Client: My target is a glycosyltransferase 2-like domain-containing protein from Enterobacterales. Where does my nanobody sit on it?

Target: MRRTSNLSLLQIEEATDIAQARSELLLDQKPTGLIVSGKILEAAVEVSAGRYVLFLTDDVIYEESLTVILCSLTAGIEEIITLGGAYSSGLFQQLIISDNRLSFRFIGDAIWHIEIENRPRFKLPFLGDPKGVKRKNRLGKIMNITTTQG

Starting nanobody: EVQLLESGGGEVQPGGSLRLSCAASGFTISSYTMSWYRQAPGKQREWVSIISPVGGTGYAESVKGRFTISRDNAKNTLYLQMSSLRAEDTAVYYCARRDPFKVNGVWRLHEYWGQGTLVTVKP

The two are predicted to dock like this:
């Protein structure tokens, strides 16, 4: 996996009180048809050819959320995870990329880790996501998110 | 009913200019992402330019700096101002409305197309 700079956003719609801004993902300035929620593309990581993990924020000061999207140019949006929310302040920083793991900071002293599965896996019993993580789609769990102490 | 009607095509000498128009009916043009595409004889349709409801624009590399997309909300009309035209710009030009819609929590895209207007840049 490697960080890429050939992705950008064309903003379609401003945020409202109840919804994030919407943007179309551009690849080398060309519209892809992929619509994502967020205003700022903090980072993009190419997982494999035409498949990406996107890190997006809403450009707010006190209630910043991080939206993490696994997508493919051919299959579309595969998975959406949201971190943060009300009464929390977050700053995406210190992205570290390894073979199958993405590590970064966003909220508090925790280091967040995302591991990309080769295929959707059955969720393990009694194991959930860390506190503050929300998932938007009903597909199998492909992005395994965990935290460690900073 | 959603309708898009392109006009303003014609023959032009190399280096010349044309302005294409796309009259929209059945919807408010400023509420949707709009695009121009073109199709040269024997080739696949290719993207040329895009404008979002909030006024963001984008251009294909081959036309950047020569073409300008704009809209007139009062006339409900999309424009493509073309300058420094080249022989390779010869094509039928189409405007399109890009409709995002949500299926099972995931956004998808549908496009409505006009019938096109022919631009011919003479050799």
């Amino acid at each position: 996996m490697r960080r890429t700079s050939n992705l950008s956003l064309l903003q379609i719609e401003e945020a409202t009180d109840i919804a994030q801004a919407r943007s179309e993902l551009l690849l080398d300035q060309k519209p892809t048809g992929l619509i994502v929620s967020g205003k700022i593309l903090e980072a993009a990581v190419e997982v494999s050819a035409g498949r990406y993990v996107l890190f997006l924020t809403d450009d707010v000061i006190y209630e910043e959320s991080l939206t993490v999207i696994l997508c493919s140019l051919t299959a579309g949006i595969e998975e959406i995870i949201t971190l943060g929310g009300a009464y929390s302040s977050g700053l995406f920083q210190q992205l570290i990329i390894s073979d199958n793991r993405l590590s970064f900071r966003f909220i508090g002293d925790a280091i967040w880790h995302i591991e990309i599965e080769n295929r959707p896996r059955f969720k393990l019993p009694f194991l959930g996501d860390p506190k503050g993580v929300k998932r938007k789609n009903r597909l199998g769990k492909i992005m395994n998110i965990t935290t460690t102490q900073g | 009913e959603v309708q898009l009607l392109e006009s303003g095509g014609g023959e032009v000498q190399p280096g010349g200019s044309l302005r294409l128009s796309c009259a929209a009916s059945g919807f408010t043009i400023s509420s949707y992402t709009m695009s121009w595409y073109r199709q040269a004889p024997g080739k696949q349709r290719e993207w040329v330019s895009i404008i979002s409801p909030v006024g963001g624009t984008g251009y294909a590399e081959s036309v950047k700096g020569r073409f300008t997309i704009s809209r007139d909300n009062a006339k409900n009309t999309l424009y493509l101002q073309m300058s420094s035209l080249r022989a390779e710009d010869t094509a039928v030009y189409y405007c399109a409305r890009r409709d995002p819609f949500k299926v099972n929590g995931v956004w998808r895209l549908h496009e409505y197309w006009g019938q096109g207007t022919l631009v011919t840049v003479k050799p």

Consultant: The modelled site spans strands bearing target L10, I12, R22, E24 and I35, plus loop residues around P31. Numbering is sequential along each chain, not an antibody scheme. Every structure and outcome here is computed, and none is confirmed by experiment. Each mutant is compared with the parent, the best design so far. Mutations are always in the nanobody, and the residues they touch are the target's.

Client: What about I to T at position 50 and L to Y at position 109?

Consultant: I50 in CDR2 rests against L10 and P31, and L109 in CDR3 against G33. Predicted binding is greatly reduced, with no reliable placement of the nanobody. Threonine may weaken a hydrophobic contact, or tyrosine may crowd the target backbone.

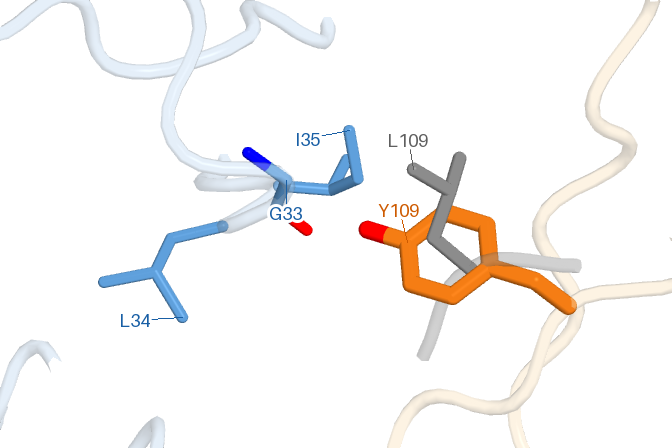
L to Y at position 109, overlaid on the parent's pose near G33 and I35, with the old side chain gray, the new orange and target residues blue. Only one of the repeated predictions is pictured each time, with dashes for its possible hydrogen bonds; the description keeps to bonds found in a majority of the models.

Client: And V to N at position 54 with W to M at position 107?

Consultant: V54 in CDR2 lies along Q11, I12 and E13, while W107 in CDR3 covers R22 and I35. Computed binding goes down sharply, and the pose is uncertain. Losing either valine's nonpolar surface or the broad ring could explain it.

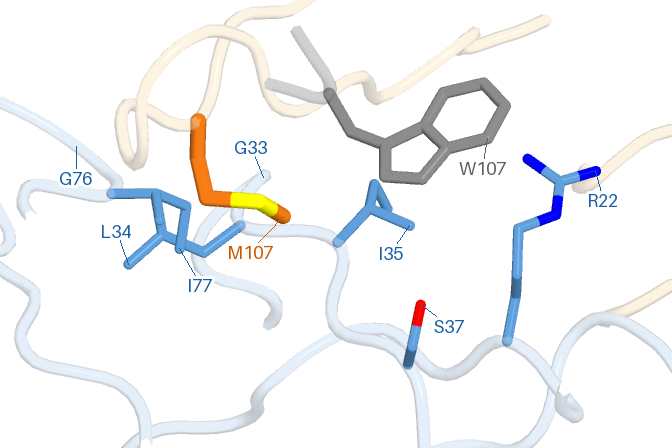
W to M at position 107, overlaid near target R22 and I35.

Client: Y to K at position 59 and R to K at position 98?

Consultant: Y59 in CDR2 grazes Q29, and R98 in CDR3 forms a salt bridge with E24. This mutant is far less likely to bind, by the model. No clear pose emerges. Lysine keeps the charge but may lack arginine's reach, though position 59 could also be responsible.

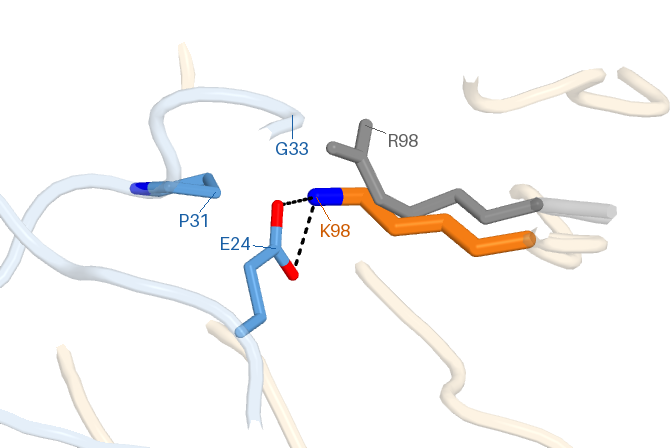
R to K at position 98, near target E24 and P31.

Client: How about S to D at position 52 with P to A at position 53?

Consultant: Both CDR2 residues touch I12, and S52 also meets L10 and hydrogen-bonds to the Q11 backbone. The pair is computed to be strongly unfavorable, leaving the placement unresolved. Aspartate probably suits these hydrophobic neighbors poorly, and alanine may loosen the loop.

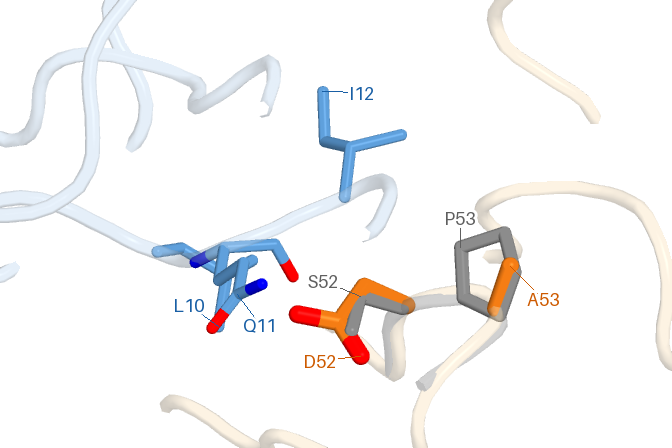
S to D at position 52 and P to A at position 53, overlaid near target L10, Q11 and I12.

Client: V to T at position 54, V to P at position 106 and W to F at position 107?

Consultant: V54 lines Q11 through E13, V106 in CDR3 brushes I77, and W107 meets R22 and I35. Predicted binding is much reduced, without a dependable pose. Added polarity, a constrained backbone or a smaller ring could each contribute.

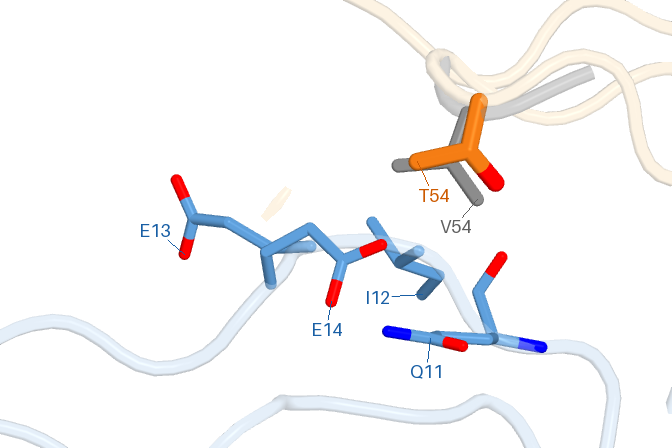
V to T at position 54, overlaid near target Q11 through E14.

Client: What of T to S at position 33, V to Q at position 106 and W to Y at position 107?

Consultant: T33 in CDR1 skims I12, V106 skims I77, and W107 covers R22 and I35. Predicted binding is improved, and this becomes the parent. S33 and Y107 keep those contacts, while Q106 lies against I77 and hydrogen-bonds to its backbone. That bond plausibly helps, but no mutation is isolated.

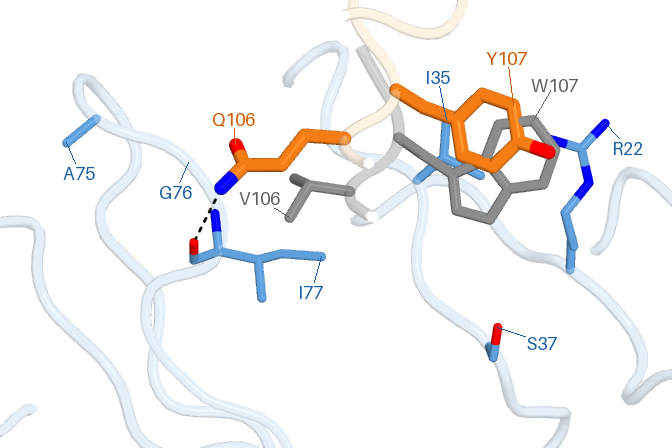
W to Y at position 107 and V to Q at position 106, near target R22, I35 and I77.

Client: Y to I at position 107 and L to F at position 109?

Consultant: Y107 contacts R22 and I35, and L109 contacts G33. Computed binding goes down steeply. F109 reaches E24, G33 and I35, but I107 retains only I35. An aromatic face against R22 may matter more than the added packing.

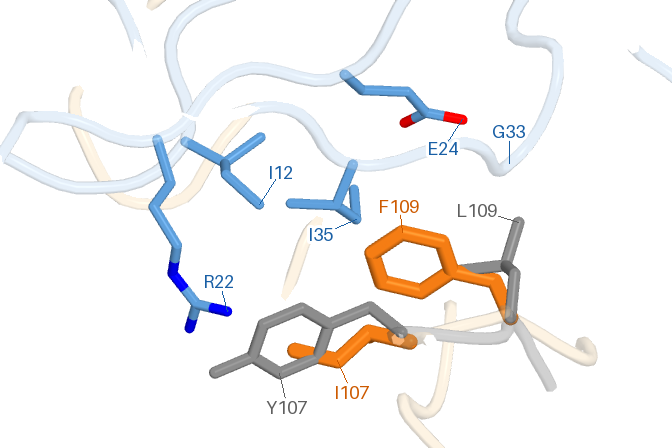
L to F at position 109 and Y to I at position 107, near target R22, E24 and I35.

Client: P to F at position 53, V to H at position 54 and Q to L at position 106?

Consultant: P53 and V54 sit against the I12 strand, and Q106 bonds to I77. The model makes this mutant much less likely to bind and cannot place it reliably. The rings may be too bulky, and leucine's side chain cannot hydrogen-bond.

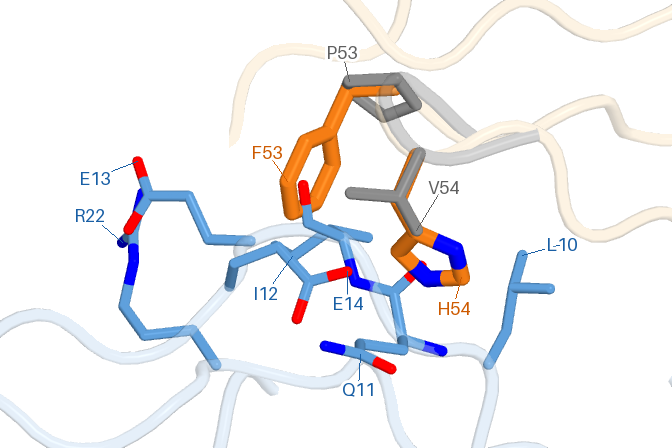
V to H at position 54 and P to F at position 53, overlaid near target Q11, I12 and E13.

Client: And S to F at position 33, G to Y at position 56 and L to S at position 109?

Consultant: S33 lightly touches I12, G56 in CDR2 grazes L10, and L109 meets G33. These are computed to be highly unfavorable together, with no settled pose. Large rings may not fit where such small residues sit.

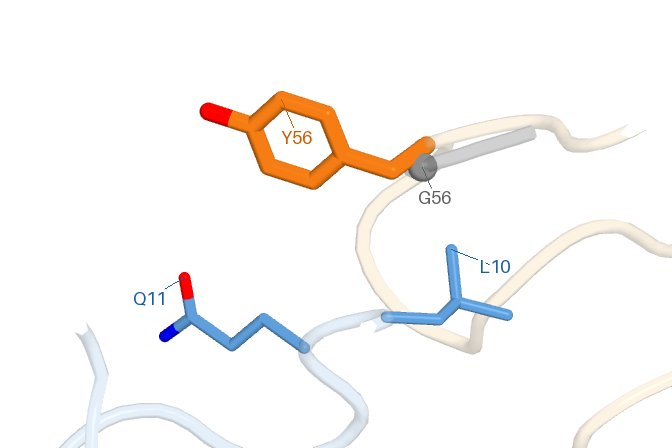
G to Y at position 56, overlaid near target L10 and Q11.

Client: I to L at position 50, S to D at position 52 and Y to F at position 59?

Consultant: I50 touches L10 and P31, S52 bonds to the Q11 backbone, and Y59 brushes Q29. Predicted binding is sharply reduced, and the pose is unclear. Aspartate 52 now appears in two poor mutants, making it a suspect, though it never appears alone.

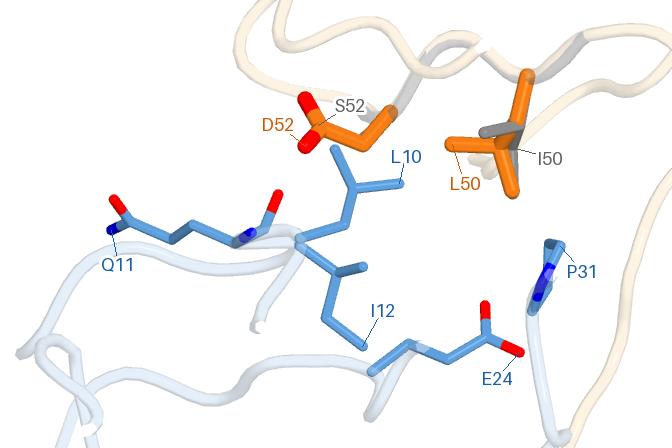
S to D at position 52 and I to L at position 50, overlaid near target L10, Q11 and P31.

Client: What about S to M at position 33 with G to L at position 56?

Consultant: S33 only just reaches I12, as G56 does L10. Computed binding goes far down. M33 now presses on I12 and L56 on Q11, but packing is lost between S52 and I12, V54 and E13, and Q106 and I77. The extra bulk may shift the nanobody.

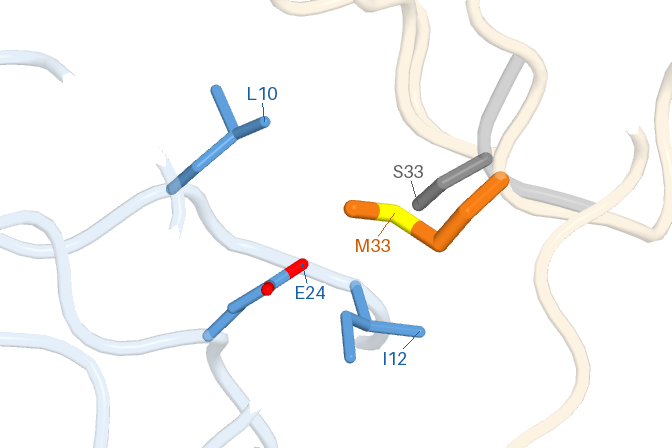
S to M at position 33, near target L10, I12 and E24.

Client: V to Y at position 54 and P to I at position 100?

Consultant: V54 follows Q11 through E13, and P100 in CDR3 grazes I35. By the model, binding is far less likely, and no trustworthy pose results. Tyrosine may overfill valine's place, although isoleucine's part is unknown.

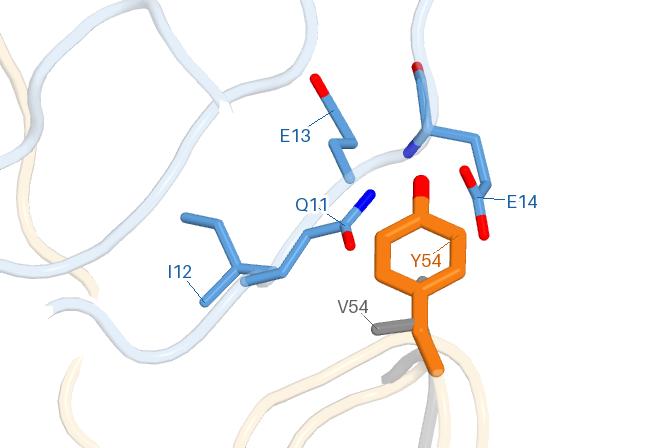
V to Y at position 54, overlaid near target Q11 through E14.

Client: G to L at position 56, R to N at position 98 and L to N at position 109?

Consultant: G56 skims L10, R98 pairs with E24, and L109 rests on G33. Predicted binding is heavily reduced, with the placement in doubt. Neutral asparagine cannot keep the salt bridge, which is one plausible cause.

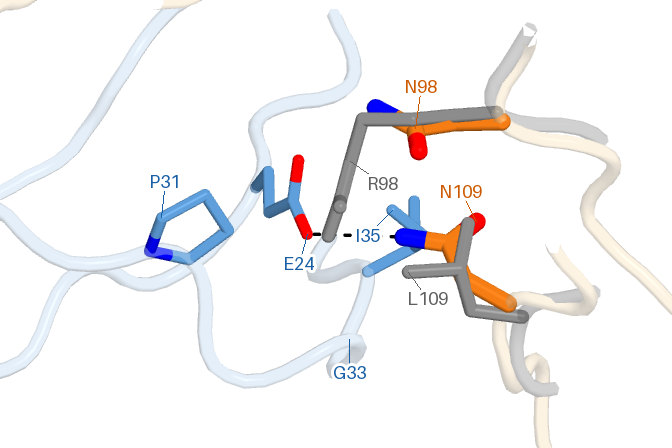
L to N at position 109 and R to N at position 98, near target E24 and G33.

Client: How about V to E at position 54 and T to Y at position 57?

Consultant: V54 contacts Q11, I12 and E13, and T57 in CDR2 brushes L10. The pair is computed to be very unfavorable. Y57 still only brushes L10, E54 meets Q11 and E14, and S52 loses I12. Repulsion from E14 and lost hydrophobic contact probably contribute.

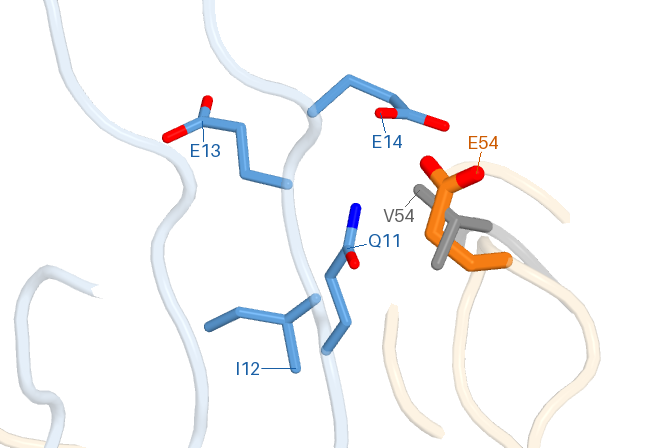
V to E at position 54, near target Q11 through E14.

Client: P to F at position 100 and H to K at position 110?

Consultant: P100 grazes I35, while H110 in CDR3 has no lasting contact. Computed binding goes up, so both mutations carry forward. F100 spreads over E24, G33 and I35, although L109 loses G33 and S52 loses I12. The ring probably fills available space. K110 makes no stable contact either, so contacts cannot explain any part it plays.

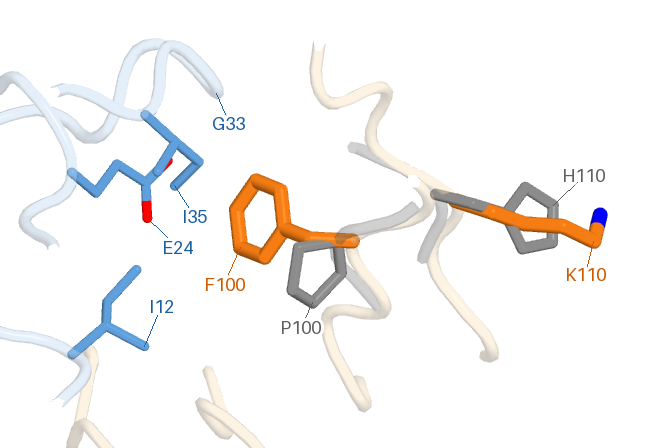
P to F at position 100 and H to K at position 110, with target E24, G33 and I35.

Client: G to S at position 58 and Y to W at position 107?

Consultant: G58 in CDR2 makes no consistent contact, while Y107 lies on R22 and I35 and, in this parent, hydrogen-bonds to R22. Predicted binding is improved, and both are kept. S58 hydrogen-bonds to the Q29 backbone, and W107 covers R22 and I35 without tyrosine's bond. The new bond, the broader ring or both may be responsible.

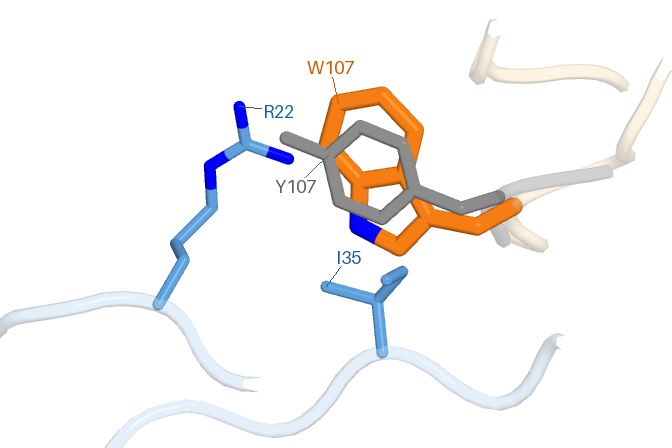
Y to W at position 107, near target R22 and I35.

Client: Which design ranks highest overall?

Consultant: That one, with predicted binding greatly improved over the start and a confidently modelled interface. It differs from the start by S33, S58, F100, Q106 and K110.

Best design: EVQLLESGGGEVQPGGSLRLSCAASGFTISSYSMSWYRQAPGKQREWVSIISPVGGTSYAESVKGRFTISRDNAKNTLYLQMSSLRAEDTAVYYCARRDFFKVNGQWRLKEYWGQGTLVTVKP

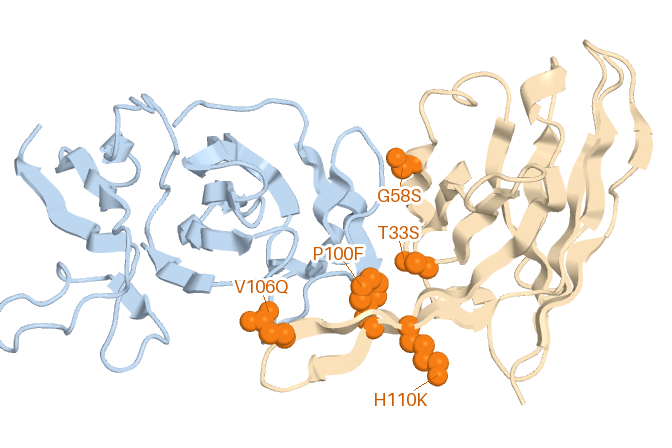
The final complex, with the target pale blue, the nanobody pale orange and side chains that differ from the start as orange spheres.

Client: So what does this target want from a binder?

Consultant: The predictions favor compact CDR2 side chains along target L10 through E13: nonpolar I50, P53 and V54, with a small, neutral S52 bonding to the backbone. Framework W47 covers target Q29 through P31. In CDR3 they favor R98 opposite target E24, an aromatic F100 over G33 and I35, and tryptophan or tyrosine at 107 against R22. Polar binder residues S58 and Q106 add bonds to the target backbone.

They disfavor acidic residues at binder positions 52 and 54, bulk at 33, 53, 54 and 56, and giving up R98 or the ring at 107. Since every mutant combines mutations, these single-position preferences remain inferences.